Designing a minibinder against a bacterial DUF429 domain-containing protein

Target, a bacterial DUF429 domain-containing protein: MSQLSLLRVAGVDVGGRRKGFHAAVIEGRSLLRGPVPLRSVGSAIEWLLEYRPLLVAVDAPIELGPRACERDLARTICGLYYTPAAVEGPFYEWMRHGLELYAALRHAGLRAVECFPTATWTRLAGPRGSRRRAGWSAAALSRLRVRSVPSRIGQDGRDAIGAAYTAWLHVSGRTESFGSIVVPRR

Starting binder: SVVERWRSLDLAEMSPSELFELLREVRRAMVDEGLTDELFEAQDAVIAQLANKDYFDEARRGPR

The predicted pose of the binder on its target:
Amino acid sequence: MSQLSLLRVAGVDVGGRRKGFHAAVIEGRSLLRGPVPLRSVGSAIEWLLEYRPLLVAVDAPIELGPRACERDLARTICGLYYTPAAVEGPFYEWMRHGLELYAALRHAGLRAVECFPTATWTRLAGPRGSRRRAGWSAAALSRLRVRSVPSRIGQDGRDAIGAAYTAWLHVSGRTESFGSIVVPRR
Amino acid sequence: SVVERWRSLDLAEMSPSELFELLREVRRAMVDEGLTDELFEAQDAVIAQLANKDYFDEARRGPR
Repeated sequence: MSQLSLLRVAGVDVGGRRKGFHAAVIEGRSLLRGPVPLRSVGSAIEWLLEYRPLLVAVDAPIELGPRACERDLARTICGLYYTPAAVEGPFYEWMRHGLELYAALRHAGLRAVECFPTATWTRLAGPRGSRRRAGWSAAALSRLRVRSVPSRIGQDGRDAIGAAYTAWLHVSGRTESFGSIVVPRR
Repeated sequence: SVVERWRSLDLAEMSPSELFELLREVRRAMVDEGLTDELFEAQDAVIAQLANKDYFDEARRGPR
């Protein structure tokens, strides 16, 4: 009897303070909840605790840089904004917001891993090339055949589902890691 | 190499499109040359200029 259909996992797409987070819960091959916007770390934790996911995959650096794994990932899968040793100023607000989320997840007893939905989409659908990210990632998500995905979702919601799917692959033993960054296995 | 060149550029006079191309060049150099302090300084300088032009306000949707 397979236990994979009972595994509940979550994914979180991270934005700055204005955008907040987007989160999704997958159980088995079904989107159980979300994607939903969550404006603060506190509301994100409260929402996630309602569903008690086995694992939360977070689309943000889990640690400050420099990180050799980002260079390795960029050589292997796709480019990214490299994480510096200090995350100052308005551009890096989303990285600081992500670090706060990781701390709160740890305090709440929720297990978390770092994911990178762009790398997930690249591994599942091939390089984006010149395609628009929305169309490319939507096609990739459609091919996963996750049940109950709404017909119209924004990019942040799609990336939250991509993060949740990465978590599902991880608990299923079908990922590999570039340092802390969990991606689908080839 | 972008590491030798970027300091001579007048970033404030560059368009957002030109700044993004420079940023791409910096990120490629990080792959090719390593994660050096000079390349992180270049990345931060280009990013700061894009932020000064309010380019990143909408783009902070989590570019990863």

All structures and binding changes here were predicted by computer rather than measured.

1. The first substitution was R61Y, in helix 4 of a starting binder that could not be placed reliably on the target. This design was predicted to bind far more tightly and became the incumbent. Y61 lay against target R133, so the swap plausibly replaced repulsion between two arginines with a favorable contact between an aromatic ring and a cation.

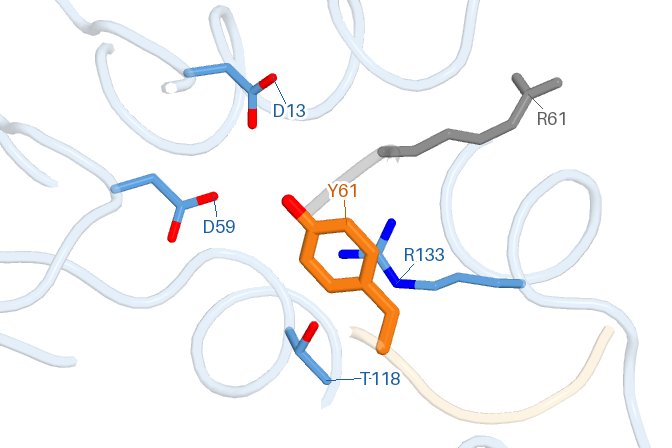
R61Y with the old binder overlaid on the new pose, showing the old side chain in gray, the new one in orange and target D13, D59, T118 and R133 in blue. In every panel, a dashed line is a polar contact in that particular model; the discussion ignores those that don't recur across predictions.

2. G34H+Y61I changed a loop glycine that grazed target R71 and the tyrosine resting on target R133. The modelled interaction got much weaker, and no reliable binding mode remained. Losing the ring may have mattered, but so may losing a flexible glycine.

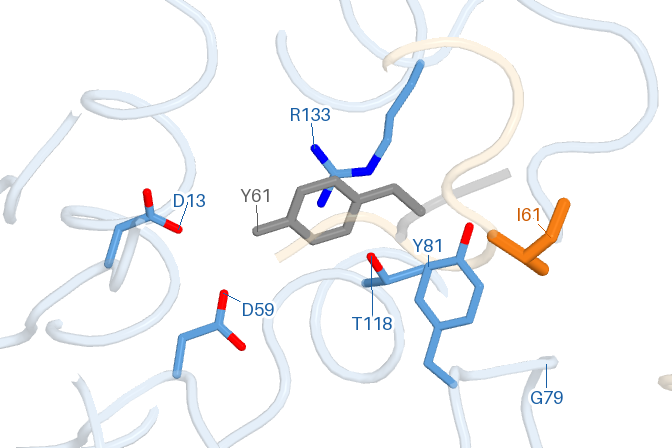
Y61I, shown with target residues including D13, D59, Y81 and R133.

3. D44M replaced a helix 3 aspartate that sat against target Y92 and hydrogen-bonded to it. The calculation strongly disfavored this design. The binder no longer docked convincingly, suggesting that the hydrogen bond, which methionine cannot reproduce well, helped to position it.

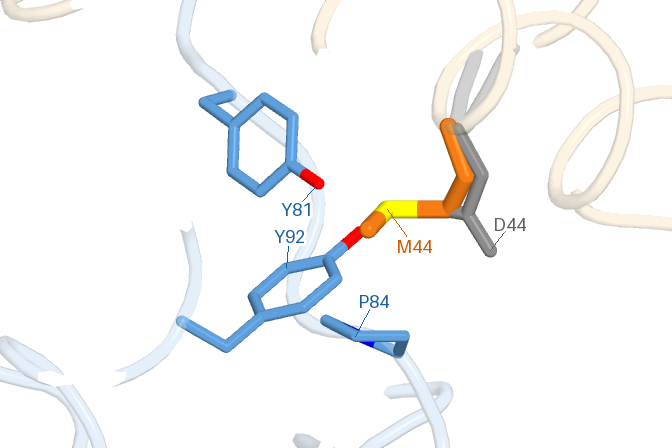
D44M overlaid on the earlier pose, with target Y81, P84 and Y92.

4. Next came F40Y+R60L. In helix 3, F40 nestled among target P66, Y82, T83 and P84, while R60 in helix 4 touched target W94 and hydrogen-bonded to the backbone of target V14. The design was expected to be a weaker binder. Y40 kept its neighbors and added a hydrogen bond to the target T83 backbone. L60 met target F91 and W94 but gave up arginine's hydrogen bond, and binder R64 lost hydrogen bonds too. Those polar losses may have outweighed the gain, though neither substitution was tested alone.

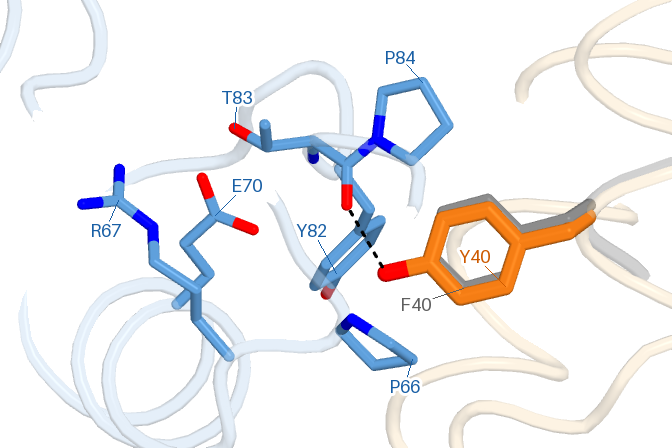
F40Y among target P66, Y82, T83 and P84.

5. R64G removed the side chain of the binder's last residue, which hydrogen-bonded to the target backbone at S130 and R133. Predicted binding weakened. Glycine only brushed target R128 and R131, so the tail had probably lost an attachment point, and a new contact between binder R60 and target F91 did not compensate.

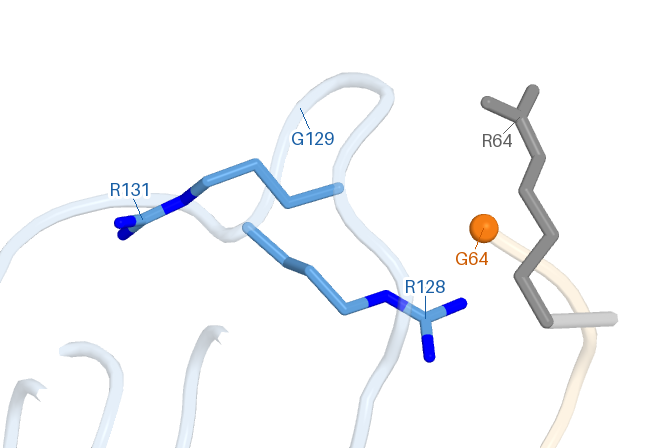
R64G with the old binder overlaid on the new pose, near target R128, G129 and R131.

6. F40A+Y61E exchanged both the ring seated among target P66, Y82, T83 and P84 and the ring beside target R133. The design was predicted to bind far more weakly, and its placement became uncertain. Glutamate could in principle pair with that arginine, but removing both aromatic side chains apparently cost too much. Their separate shares were unresolved.

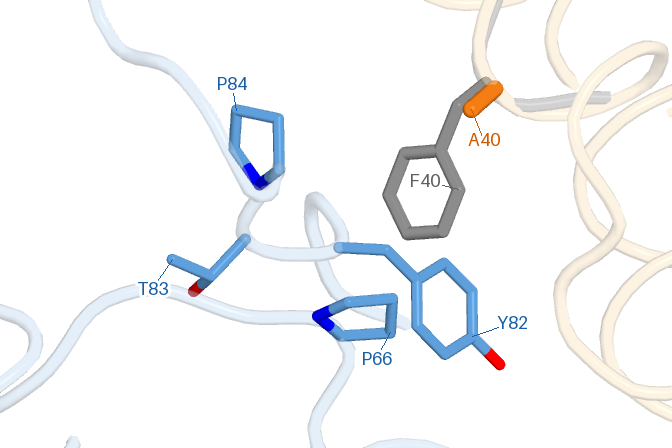
F40A overlaid on the earlier pose, with target P66, Y82, T83 and P84.

7. I47A shortened a helix 3 residue that contacted target Y81 and F91. The calculation favored it, and the incumbent became R61Y+I47A. The binder shifted, setting A47 against target F91 and Y92. Binder L23 reached target Y81, binder L50 reached target F91, and binder Q43 hydrogen-bonded to target Y92, although the salt bridge from binder D57 to target K19 was among the losses. A small side chain probably let the helix settle more comfortably against these rings.

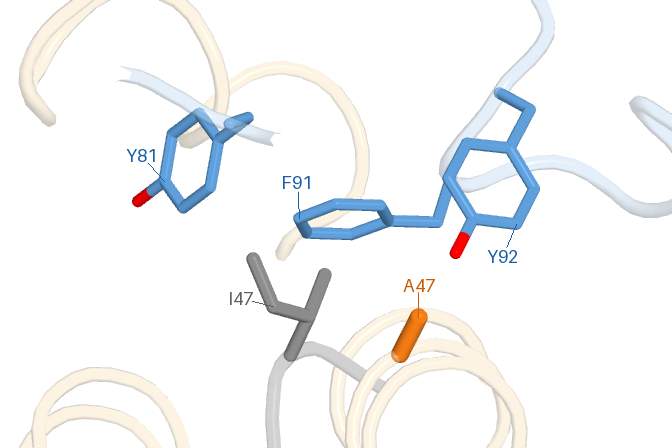
I47A beside target Y81, F91 and Y92.

8. F40I put a branched aliphatic residue in place of the phenylalanine touching target P66, Y82, T83 and P84. This was expected to be a much weaker binder, with no dependable docked arrangement. Hydrophobicity alone seemed insufficient, perhaps because prolines and tyrosine pair especially well with a flat ring.

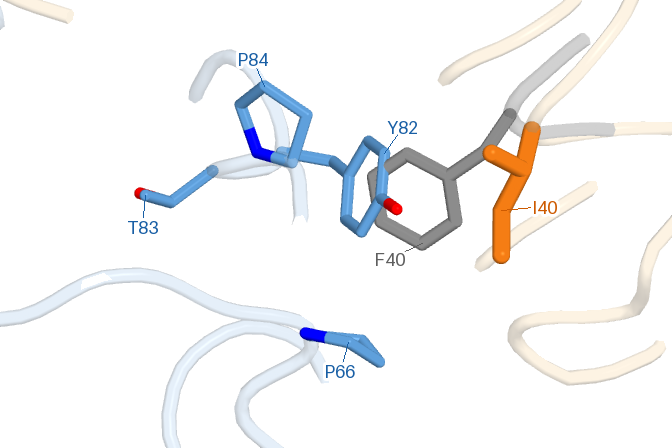
F40I with target P66, Y82, T83 and P84.

9. V31A+A47I trimmed a helix 2 valine, which touched target R75 and hydrogen-bonded through its backbone to target R71, and restored isoleucine where alanine met target F91 and Y92. The modelled interaction got weaker. The A31 backbone bonded to both arginines, but in the shifted pose I47 touched only target F91, and binder L50 and A51 lost contact with that ring. Renewed bulk at position 47 was a likely cause, given design 7.

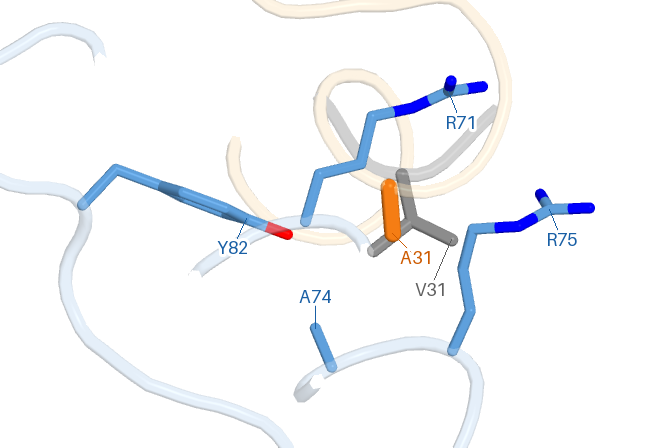
V31A near target R71, A74, R75 and Y82.

10. F40M offered a flexible chain to target P66, Y82, T83 and P84, the phenylalanine's partners. The design was predicted to bind more weakly. Methionine retained only Y82 and P84, and binder A59 lost its aromatic contacts. It apparently adapted better than isoleucine but could not cover the patch as the ring had.

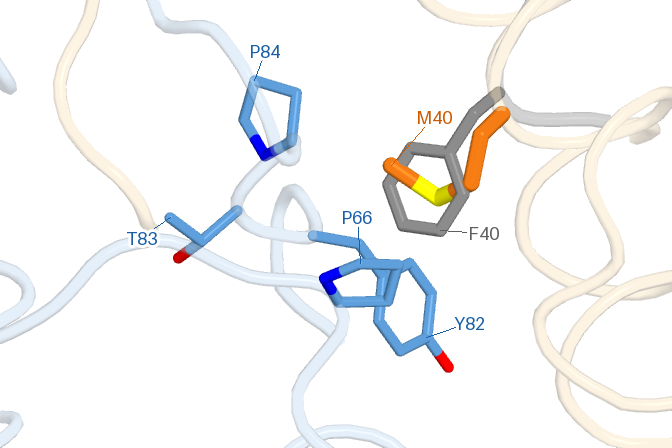
F40M with target P66, Y82, T83 and P84.

11. Y55F took the hydroxyl off a binder loop residue that skimmed target F91. Predicted binding was essentially unchanged, and the incumbent kept Y55. Phenylalanine made the same marginal contact, suggesting that the hydroxyl contributed little.

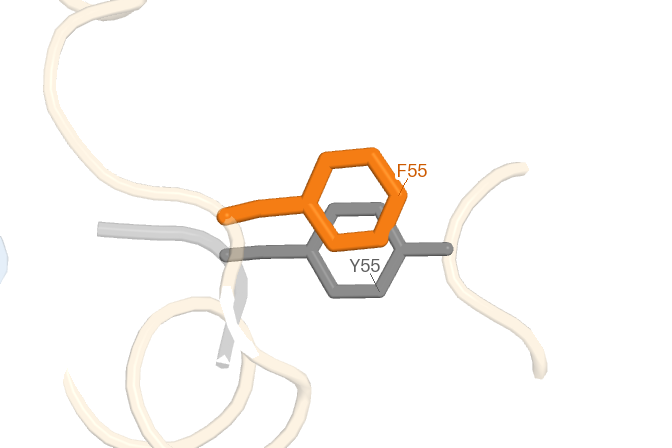
Y55F, with no target residue near enough to be drawn.

12. A47L enlarged the alanine facing target F91 and Y92. The calculation disfavored it. Leucine touched both rings plus target Y81, and some polar contacts formed elsewhere, but binder L50, A51 and D54 parted from target F91, P90 and R18, respectively. As with isoleucine, extra bulk seemed to compromise the fit of neighboring residues.

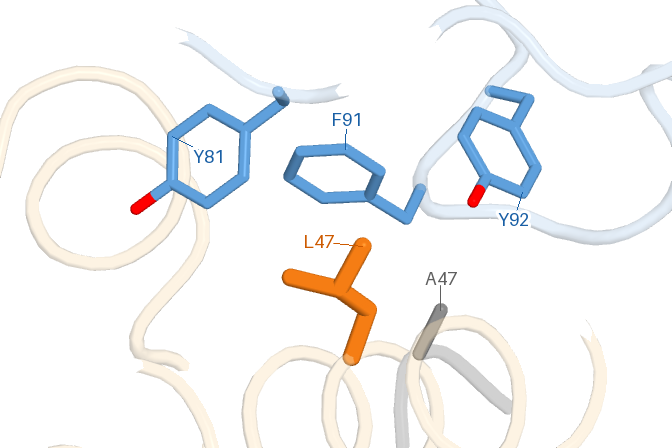
A47L beside target Y81, F91 and Y92.

13. L50V shortened a helix 3 leucine that leaned on target F91. The result was expected to be a weaker binder. Valine made no lasting target contact, probably for lack of reach. The pose also moved, breaking the salt bridge from binder D54 to target R18 and separating binder F56 from target R18 and P90.

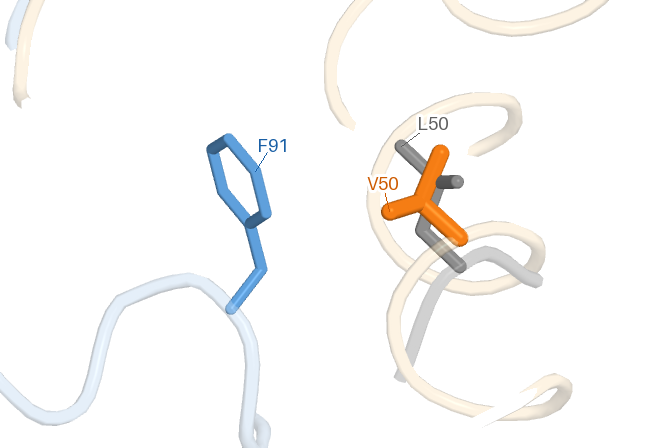
L50V with target F91.

14. V31A+R64D changed the valine beside target R71 and R75 along with the terminal arginine, which by now had no consistent partner. The modelled interaction got far stronger, and both substitutions joined the incumbent. D64 formed a salt bridge with target R128, touched target R132 and hydrogen-bonded to the target R133 backbone. The A31 backbone bonded to target R71 and R75, and a shift brought binder Q43 against target Y81 and Y82. Placing an acid by an arginine-rich stretch was a plausible explanation, but neither substitution was isolated.

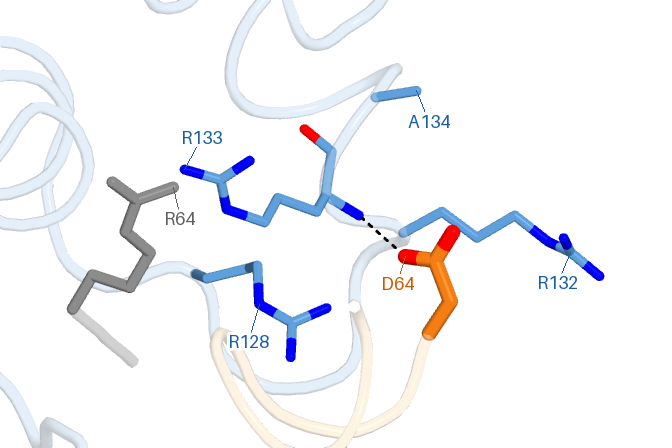
R64D with the old binder overlaid on the new pose, beside target R128, R132, R133 and A134.

15. A51H introduced a ring at a helix 3 position that now only grazed target F91. The design was predicted to bind about as tightly as the incumbent, which stayed. Histidine rested against target P90 and F91, and the contacts did not explain why this brought no benefit.

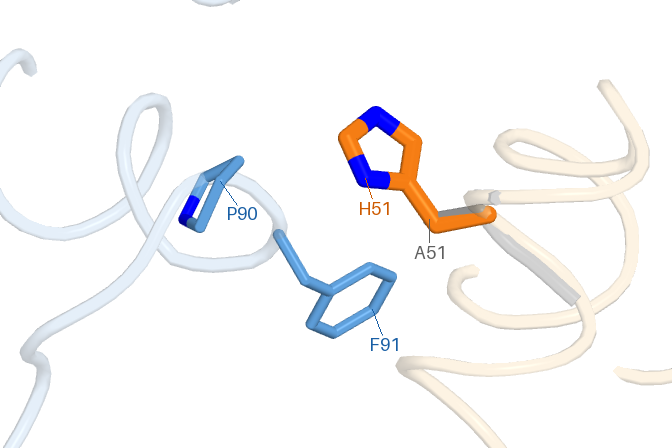
A51H near target P90 and F91.

16. R27Q+A47G altered a helix 2 arginine that contacted target L80 and Y82 and hydrogen-bonded to the L80 backbone, plus the alanine against target Y81 and F91. The pair was disfavored by the calculation. Q27 kept the hydrogen bond but traded target Y82 for Y81, while G47 scarcely reached target F91. The pose shifted, and binder R60 lost its bond to target V14. Glycine may have been too small or destabilized the helix, though R27Q could also have contributed.

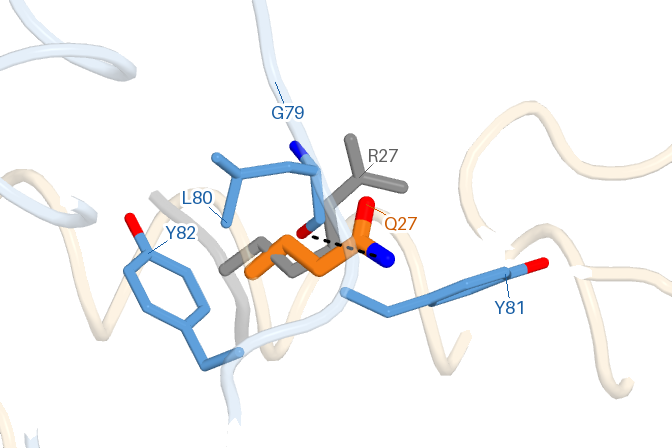
R27Q with target G79, L80, Y81 and Y82.

The best overall was design 14, carrying V31A+I47A+R61Y+R64D. It had a confidently modelled interface and was predicted to bind far more tightly than the start.

Final binder: SVVERWRSLDLAEMSPSELFELLREVRRAMADEGLTDELFEAQDAVAAQLANKDYFDEARYGPD

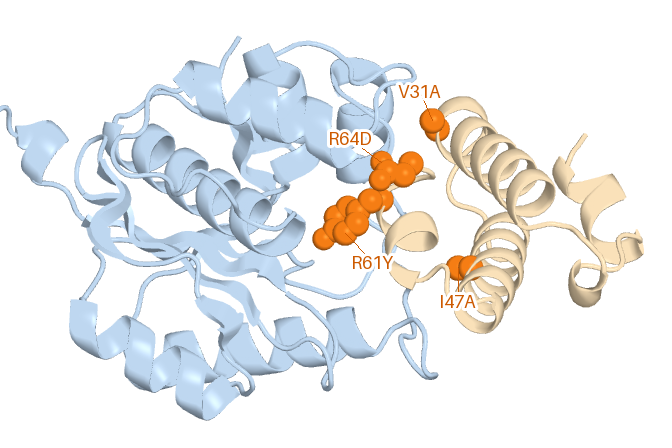
The final complex, with the target pale blue, the binder pale orange and side chains that differ from the start as orange spheres.

For this target, the predictions favored a binder whose helix 3 closely matched a surface rich in aromatic residues and prolines. That meant phenylalanine at binder position 40 against target P66 and Y82 through P84, aspartate at 44 to hydrogen-bond with target Y92, a small alanine at 47 beside target Y81 and F91, and leucine rather than valine at 50. Near target R128, R132 and R133, the preferred design had tyrosine at binder position 61 and aspartate at 64, the latter introduced together with alanine at 31. Binder R27 and R60 supplied hydrogen bonds to the target backbone, though neither was tested alone.

The calculations argued against nonaromatic residues at binder position 40, methionine at 44, bulky side chains at 47 and arginine at 61. The substitutions tried at binder positions 51 and 55 made little predicted difference.